# An antibody Fv against a GIY-YIG domain protein

The starting design was an antibody Fv that sat across strands, loops and helices of its target, a GIY-YIG domain-containing protein from Alphaproteobacteria. All structures and shifts in binding described here came from computation, not experiment.

Target sequence: MRQFYVYILAKHRHGALYIGVTNDLIRRVYEHREGLAPGFTKWQGIKQLVYYEQHATAATAIQREKTMKGWPRAWKIQTIEELNPTWTDLYEEICR

Starting design: VH: EVQLQESGTELVKPGASVKISCKASGYISSENLAHWVKQRPEQGLEWIGYILQDVGETKYNEKFKVKATLTADQSSSTAYMQLNSLTSEDSAVYFCKRQELHDSAIEYWGQGTTLTVSS VL: DIELTQSPSSLSASLGGKVTITCKASQDVNNNIGWYQHKPGKGPRLLIHYASNLQPGIPSRFRGSGSGRDYSFSISNLEGGDIATYYCLQDFDGETFGGGTKLEIK

Structure prediction before any mutation:
Amino acid sequence: MRQFYVYILAKHRHGALYIGVTNDLIRRVYEHREGLAPGFTKWQGIKQLVYYEQHATAATAIQREKTMKGWPRAWKIQTIEELNPTWTDLYEEICR
Amino acid sequence: EVQLQESGTELVKPGASVKISCKASGYISSENLAHWVKQRPEQGLEWIGYILQDVGETKYNEKFKVKATLTADQSSSTAYMQLNSLTSEDSAVYFCKRQELHDSAIEYWGQGTTLTVSS
Amino acid sequence: DIELTQSPSSLSASLGGKVTITCKASQDVNNNIGWYQHKPGKGPRLLIHYASNLQPGIPSRFRGSGSGRDYSFSISNLEGGDIATYYCLQDFDGETFGGGTKLEIK
């Protein structure tokens, strides 16, 4: 059964944020970290995984990402900090 | 550099079915969405639905849920749409749009497939 | 389903002028509005994503704005190449196109 993820990358604590969706979180975050993903995160150097959540379907993940994208920045930060108050890069954790 | 090749012009009889295709070449993620869009003169554009290429999950416009069946072949990066029980109302140009799951601003369009349902 | 009401259905304007097209959604779409240009014999071309973000290579004389249910799109310094039909699209829940606006330049 495939899982889908909505995730947030940050440049640093309280830095530039990117919200994405993927069906392979480890591969997708690796691509961002290594500069292999074309687009905004590469140009801005946004590489640290600071938040993620699981979804059973692509449709729910897509809707969630679109909802979160419209949030005020403060709500995005609150969401990160409820799970990850220190803004630790979660990449090694998801690779275990 | 991503290019989409759609089926060519199709001429079909009422009551038949047709299956049209959209093959992607170049770099595109396996987790792309293949959307289909109907364009009739005077009717504008209508979204039919999408299929997620790598897992086959679909979402349909309710108007088209019985009319259209979306499938995909990951190994050839080809998306398909089957249209059933054709009538003259199905005569249209059908566009394929491929969109990256990770970034909806990244999209590519095919040239369109012209379908004519002759009585 | 989310409906989009696009106005006007047609426009006529002069070279160098400015036009504005509106799109009203039946519910809040959270800035998930795109604006497309469609010319006969070609696929649609995305101009503006997420209500106001210009796509790469699109001149800044194309602009989008709005929030909630109410969105606008404008073209300044009109050129002959802008003759087309323009559509708004919501992509918050599935996709829905507006009815389109046919632009003529005289």
């Amino acid at each position: 059964m495939r899982q889908f993820y909505v995730y947030i990358l940050a440049k640093h604590r309280h830095g530039a944020l990117y919200i994405g969706v993927t069906n392979d979180l480890i591969r997708r975050v690796y691509e961002h970290r290594e500069g292999l993903a074309p687009g905004f995160t590469k140009w801005q150097g946004i590489k640290q995984l600071v938040y993620y959540e699981q979804h059973a379907t692509a449709a729910t993940a897509i809707q969630r990402e679109k909802t979160m994208k419209g949030w005020p920045r403060a709500w995005k930060i609150q969401t990160i900090e409820e799970l990850n108050p220190t803004w630790t890069d979660l990449y090694e954790e998801i690779c275990r | 550099e991503v290019q989409l090749q759609e089926s060519g012009t199709e001429l079909v009889k009422p009551g038949a079915s047709v299956k049209i295709s959209c093959k992607a070449s170049g770099y595109i993620s396996s987790e792309n969405l293949a959307h289909w869009v109907k364009q009739r003169p005077e009717q504008g554009l209508e979204w039919i639905g999408y299929i997620l290429q790598d897992v086959g999950e679909t979402k349909y416009n309710e108007k088209f849920k019985v009319k259209a069946t979306l499938t995909a072949d990951q190994s050839s990066s080809t998306a398909y749409m089957q249209l059933n029980s054709l009538t003259s109302e199905d005569s249209a140009v059908y566009f394929c749009k491929r969109q990256e799951l990770h970034d909806s601003a990244i999209e590519y369009w095919g040239q369109g497939t012209t379908l004519t349902v002759s009585s | 389903d989310i409906e989009l009401t696009q106005s006007p259905s047609s426009l006529s304007a002069s070279l160098g002028g400015k036009v504005t097209i509106t799109c009203k959604a039946s519910q809040d779409v959270n800035n998930n509005i795109g604006w497309y240009q469609h010319k006969p014999g070609k696929g649609p071309r995305l101009l503006i994503h997420y209500a106001s973000n210009l796509q790469p290579g699109i001149p800044s004389r194309f602009r989008g704005s709005g929030s909630g249910r109410d969105y606008s799109f404008s073209i300044s310094n009109l050129e002959g190449g802008d003759i087309a039909t323009y559509y708004c699209l919501q992509d918050f829940d599935g996709e829905t196109f507006g009815g389109g606006t046919k632009l003529e330049i005289k």

Numbering runs sequentially along each chain, without an antibody numbering scheme. Binder residues are marked heavy-chain or light-chain; unmarked residues belong to the target.

The heavy-chain CDR-H1 and CDR-H2 loops lay against Arg2, Phe4, Thr22, Asn23 and Arg27, while CDR-H3 reached Tyr18, Val21, Arg28 and Ile62. The light chain met the helix bearing Gln63, Lys66 and Lys69. Each mutant was made from, and compared with, the best design so far, called the incumbent.

## The lysine-bearing helix

The first mutant changed heavy-chain Ser104 to Arg, light-chain Asn32 to Glu and light-chain Phe92 to Gln. It was predicted to strengthen binding and became the incumbent. Where serine had only grazed Lys66, arginine packed against Ile62 and Lys66 and formed a salt bridge with Glu65, despite the like charges of Lys66 and Lys69 nearby. The glutamate paired with Lys69, while the glutamine gave up most of phenylalanine's packing on Gln63 and Lys66. The new charge pairs may have outweighed salt bridges lost elsewhere, but no single change could be credited.

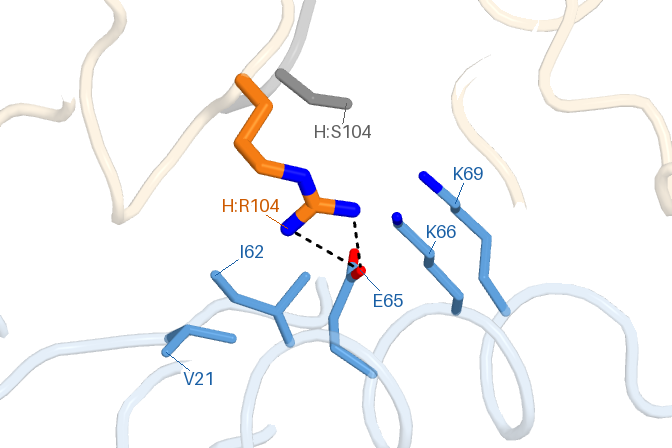
Heavy-chain Ser104 to Arg, with the old side chain gray, the new one orange, and target residues including Ile62, Glu65, Lys66 and Lys69 blue. These views use one predicted model apiece and draw its polar contacts as dashes; the description keeps to bonds found in a majority of the models.

## The surface around Phe4 and Asn23

Heavy-chain Leu52 to Trp came with heavy-chain Asp54 to Glu. Computed binding went up, and both were kept. Leucine had touched only Phe4, whereas the broad indole ring also covered Val21, Thr22, Asn23, Ala58 and Ile62. Glutamate retained aspartate's hydrogen bond to Asn23 and added a salt bridge with Arg27. Greater burial and longer reach both plausibly helped.

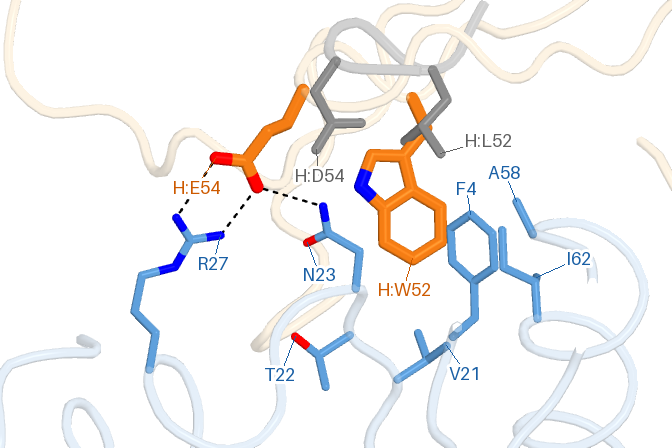
Heavy-chain Leu52 to Trp and Asp54 to Glu, with Phe4, Val21, Thr22, Asn23, Arg27, Ala58 and Ile62.

## The base of CDR-H3

Changed alone, heavy-chain Gln99 to Glu was superior by the score and joined the incumbent. Neither side chain made steady contact with the target, so direct contacts did not explain the gain. Light-chain Glu32 and light-chain Asp91 both gained salt bridges with Lys66, however, as heavy-chain Arg104 stopped packing against it. The added negative charge may have acted indirectly on this basic region.

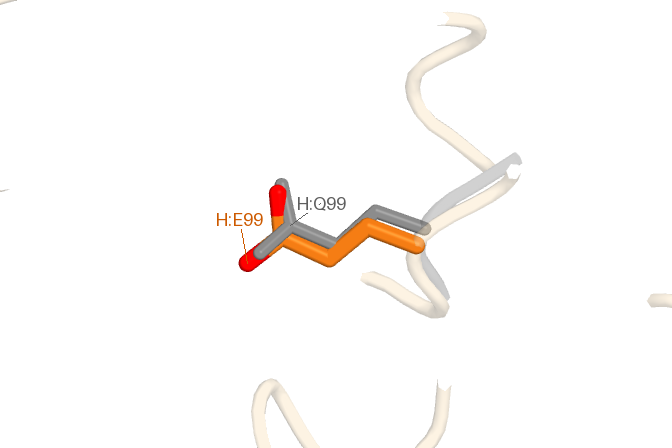
Heavy-chain Gln99 to Glu, with no target residue near enough to be drawn.

## CDR-H2 and the neighboring loops

The next mutant carried heavy-chain Glu54 to Asp, heavy-chain Val55 to Asp and light-chain Gln92 to Tyr. It ranked lower and was set aside. Heavy-chain Asp54 kept the bonds to Asn23 and Arg27. Heavy-chain Asp55 paired with Arg2 but lost valine's packing on Arg2 and Asn23, and the tyrosine added packing on Lys66. Elsewhere, heavy-chain Trp52 left Val21 and heavy-chain Tyr50 left Ile62, so the new contacts may not have repaid the lost nonpolar burial.

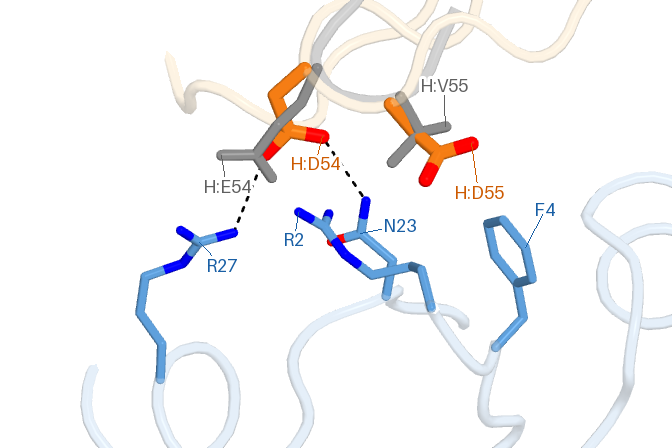
Heavy-chain Val55 to Asp and Glu54 to Asp, with Arg2, Phe4, Asn23 and Arg27.

Together, heavy-chain Glu54 to Asp, Val55 to Glu and His102 to Phe were predicted to destabilize the complex greatly, and none was retained. This time the aspartate lost the Arg27 salt bridge, although the new glutamate paired with Arg2 and hydrogen-bonded to Asn23. Phenylalanine preserved histidine's packing on Arg28, Ala37 and Pro38, but its ring could not hydrogen-bond to the Pro38 backbone. Any of these changes could have contributed.

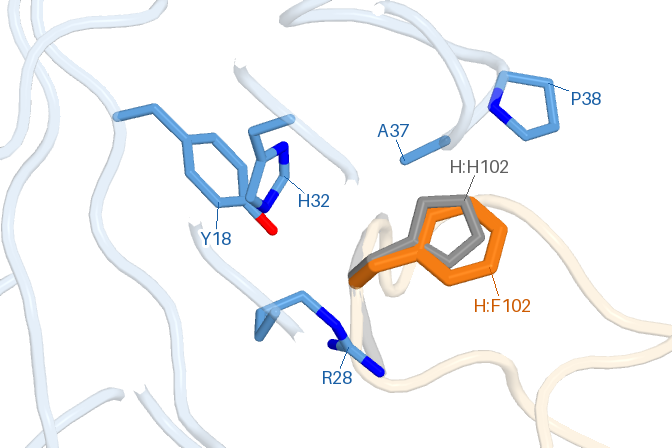
Heavy-chain His102 to Phe, with Tyr18, Arg28, His32, Ala37 and Pro38.

Heavy-chain Trp52 to Leu was paired with light-chain Asn30 to Ser. Computed binding fell sharply, leaving the incumbent in place. The broad tryptophan footprint shrank to Phe4 alone, while serine lost only asparagine's faint contacts with Lys66, Thr67 and Gly70. The missing ring was the likelier cause, although it was not isolated.

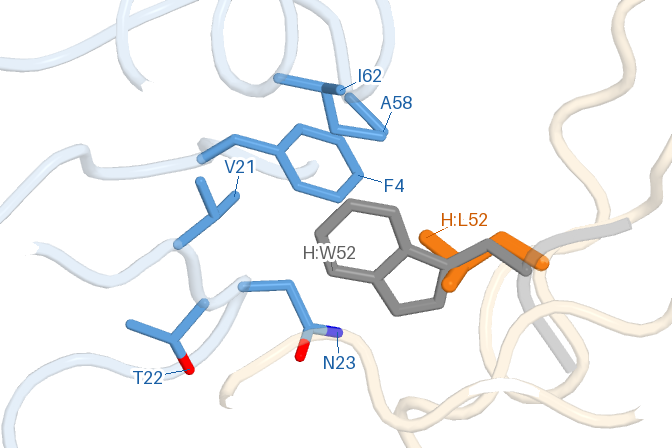
Heavy-chain Trp52 to Leu, with Phe4, Val21, Thr22, Asn23, Ala58 and Ile62.

## The loops facing Arg27 and Arg28

Heavy-chain Leu101 to Ser was predicted to weaken binding and was dropped. In the incumbent, leucine had only brushed Tyr18, Val21 and Arg28, and serine gained a hydrogen bond to Arg28. Yet heavy-chain His102 lost its packing on Pro38, and heavy-chain Tyr50 its packing on Ile62. Leucine's bulk may have supported the surrounding interface.

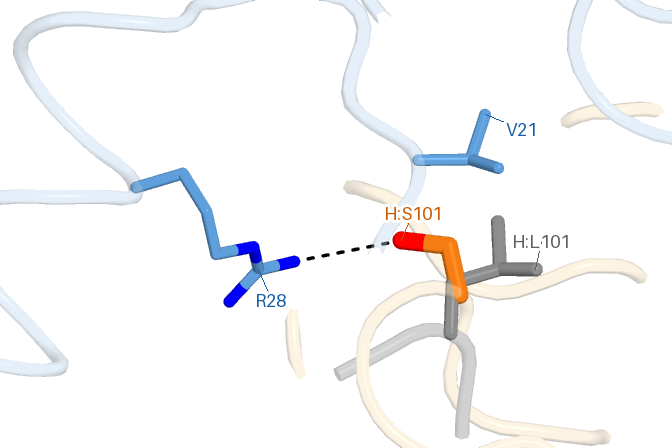
Heavy-chain Leu101 to Ser, with Val21 and Arg28.

Another mutant combined heavy-chain Glu54 to Asp with heavy-chain His102 to Phe. It was inferior by the score and went no further. Aspartate held on to Asn23 and Arg27, but the hydrogen bond to the Pro38 backbone again disappeared, as did the salt bridge from light-chain Glu32 to Lys66. The penalty was smaller than when heavy-chain Val55 to Glu had accompanied the same pair, suggesting that the glutamate had carried its own cost.

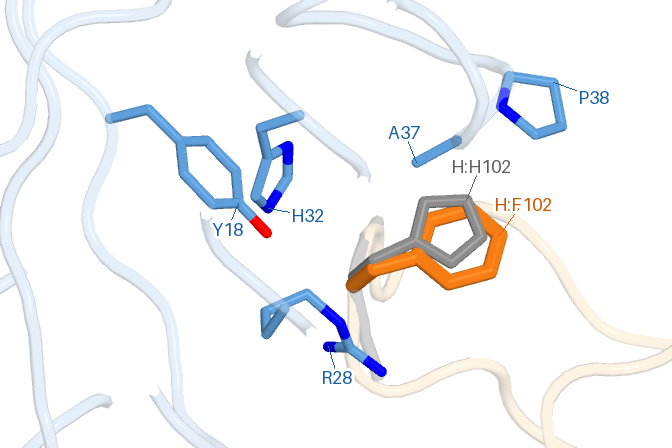
Heavy-chain His102 to Phe, beside Tyr18, Arg28, His32, Ala37 and Pro38.

With heavy-chain Ser30 to Val, computed binding stayed about level, and the incumbent kept its serine. Both side chains merely skimmed Arg27, which probably left little to distinguish a hydroxyl from a small nonpolar group.

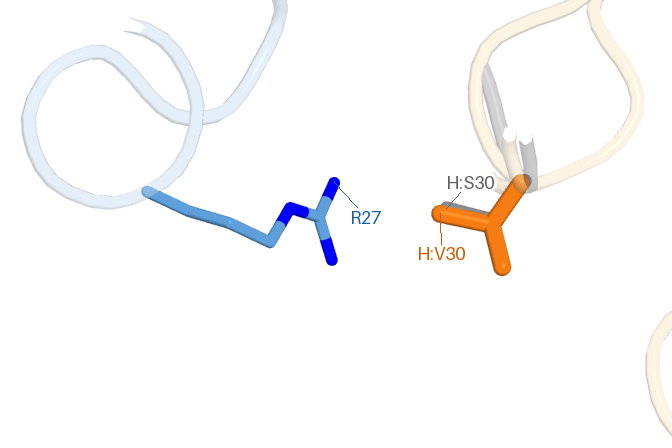
Heavy-chain Ser30 to Val, with Arg27.

## The light chain along the helix

Light-chain Asp93 to Asn ranked about the same and was not adopted. Acid and amide alike made only glancing contact with Gln63, so the charge apparently mattered little here.

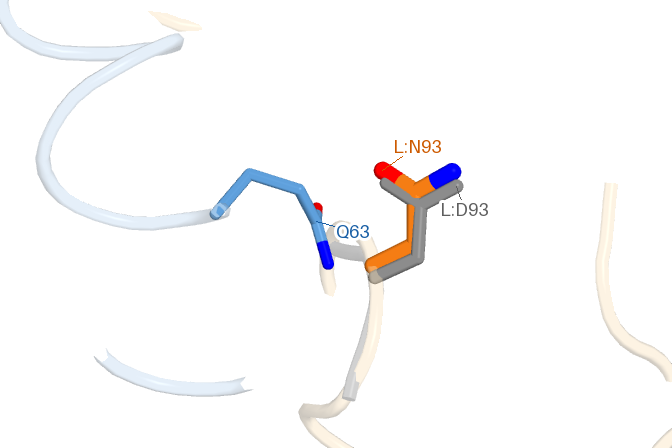
Light-chain Asp93 to Asn, with Gln63.

Light-chain Glu32 to Ser left predicted binding essentially unchanged, and the incumbent stood. Glutamate had packed against Lys66 and formed a salt bridge with it, whereas serine made no steady contact. That bridge seemed dispensable, perhaps because light-chain Asp91 still paired with the same lysine.

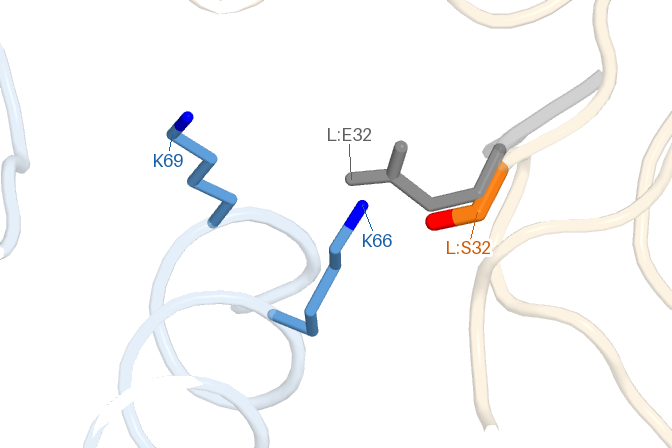
Light-chain Glu32 to Ser, with Lys66 and Lys69.

## Contacts from Arg2 to Lys69

Heavy-chain Leu33 to Ile and heavy-chain Val55 to Trp together ranked far lower and were discarded. Isoleucine, branched closer to the backbone, kept little of leucine's packing on Ile62. Tryptophan touched Arg2, Phe4 and Asn23 as valine had, and a backbone hydrogen bond to Arg2 appeared. The light-chain Glu32 salt bridge was also lost. Poorer fit may have contributed, but the contacts did not explain so large a drop.

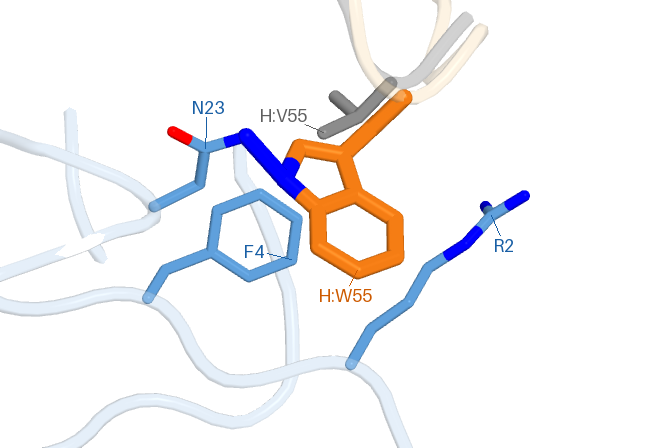
Heavy-chain Val55 to Trp, with Arg2, Phe4 and Asn23.

A further mutant changed heavy-chain Arg104 to Asn, light-chain Glu32 to Thr and light-chain Asp91 to Ser. Computed binding went down, so the incumbent remained. The neutral replacements lost the salt bridge to Glu65 and both light-chain bridges to Lys66, although heavy-chain Glu99 now paired with that lysine. The Fv also shifted, and heavy-chain Glu31 lost its hydrogen bonds to Thr22 and Asn23. Collectively, the charges may have helped hold the antibody in position.

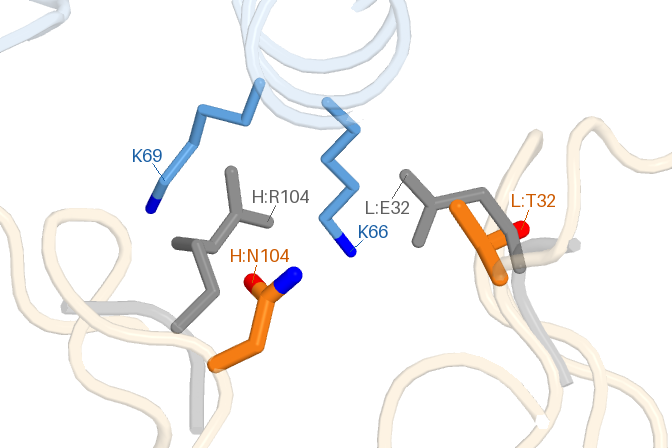
Heavy-chain Arg104 to Asn and light-chain Glu32 to Thr, with Lys66 and Lys69, the old binder being laid onto the new pose.

Heavy-chain Trp52 to Phe, made with heavy-chain Glu57 to Ser, was predicted to destabilize the complex and was not kept. The smaller ring still met Phe4, Asn23 and Ala58 but no longer reached Val21, Thr22 or Ile62. Serine lost glutamate's hydrogen bond to the Ala58 backbone and most of its packing, and the light-chain salt bridges to Lys66 also went. Both replacements may have been too small.

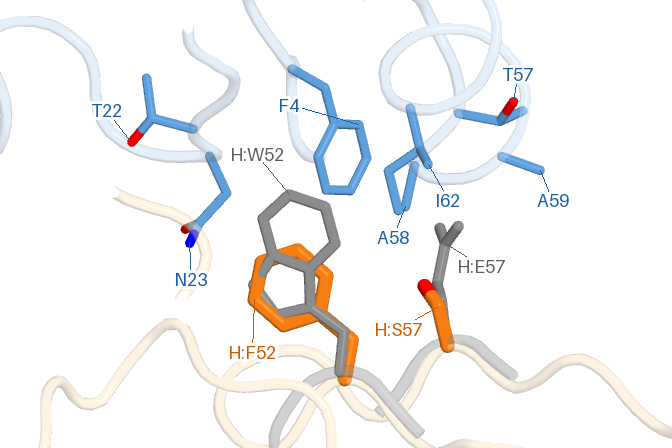
Heavy-chain Trp52 to Phe and Glu57 to Ser, with target residues including Phe4, Thr22, Asn23, Ala58 and Ile62.

Heavy-chain Glu31 to Ile was combined with heavy-chain Trp52 to His. This mutant was far inferior by the score, and the incumbent stayed. Isoleucine still packed on Thr22 and Asn23 but could reproduce neither glutamate's hydrogen bonds to them nor its salt bridges with Arg27 and Arg28. Histidine touched only Phe4. Losing a polar network and broad packing together probably explained the fall.

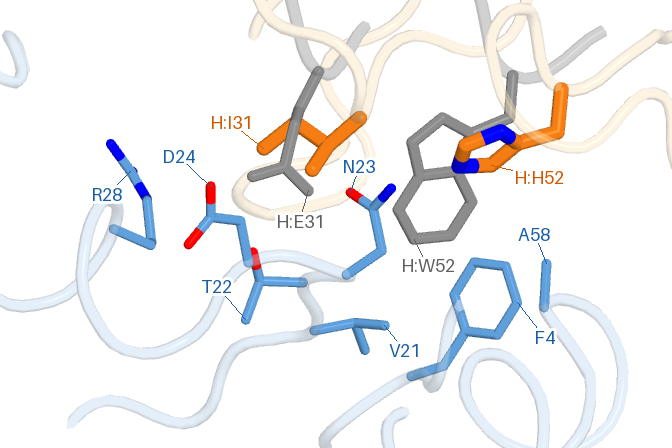
Heavy-chain Glu31 to Ile and Trp52 to His, with target residues including Phe4, Thr22, Asn23 and Arg28.

## The interface as a whole

The best design came from the third mutant. It carried heavy-chain Trp52, Glu54, Glu99 and Arg104 with light-chain Glu32 and Gln92, ranked far higher than the start, and had a confidently predicted interface.

Final design: VH: EVQLQESGTELVKPGASVKISCKASGYISSENLAHWVKQRPEQGLEWIGYIWQEVGETKYNEKFKVKATLTADQSSSTAYMQLNSLTSEDSAVYFCKREELHDRAIEYWGQGTTLTVSS VL: DIELTQSPSSLSASLGGKVTITCKASQDVNNEIGWYQHKPGKGPRLLIHYASNLQPGIPSRFRGSGSGRDYSFSISNLEGGDIATYYCLQDQDGETFGGGTKLEIK

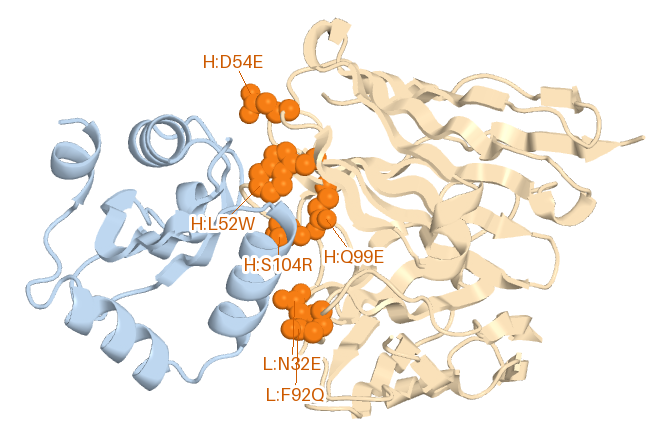
The final complex, with the target pale blue, the binder pale orange and side chains differing from the start as orange spheres.

The predictions favored a large aromatic at heavy-chain position 52, covering the surface from Phe4 to Ile62; every mutant that replaced this tryptophan ranked lower. Around it, they favored heavy-chain glutamates at 31 and 54 for Asn23 and the nearby arginines, and at 57 for the Ala58 backbone. Heavy-chain Leu33, Val55 and Leu101 supplied aliphatic bulk, and heavy-chain His102 combined packing with a hydrogen bond to Pro38.

Along the helix, the predictions favored complementary charge: heavy-chain Arg104 against Glu65, light-chain Asp91 against Lys66, and heavy-chain Glu99 just outside direct contact. Heavy-chain position 30 and light-chain positions 32 and 93 tolerated the single changes tried.

The designs to avoid, by these predictions, were those with a smaller residue at heavy-chain 52, serine at heavy-chain 101, an acid or tryptophan at heavy-chain 55, or the helix-facing charges removed together. Most of this evidence came from combined changes, so it spoke more firmly about combinations than about individual residues.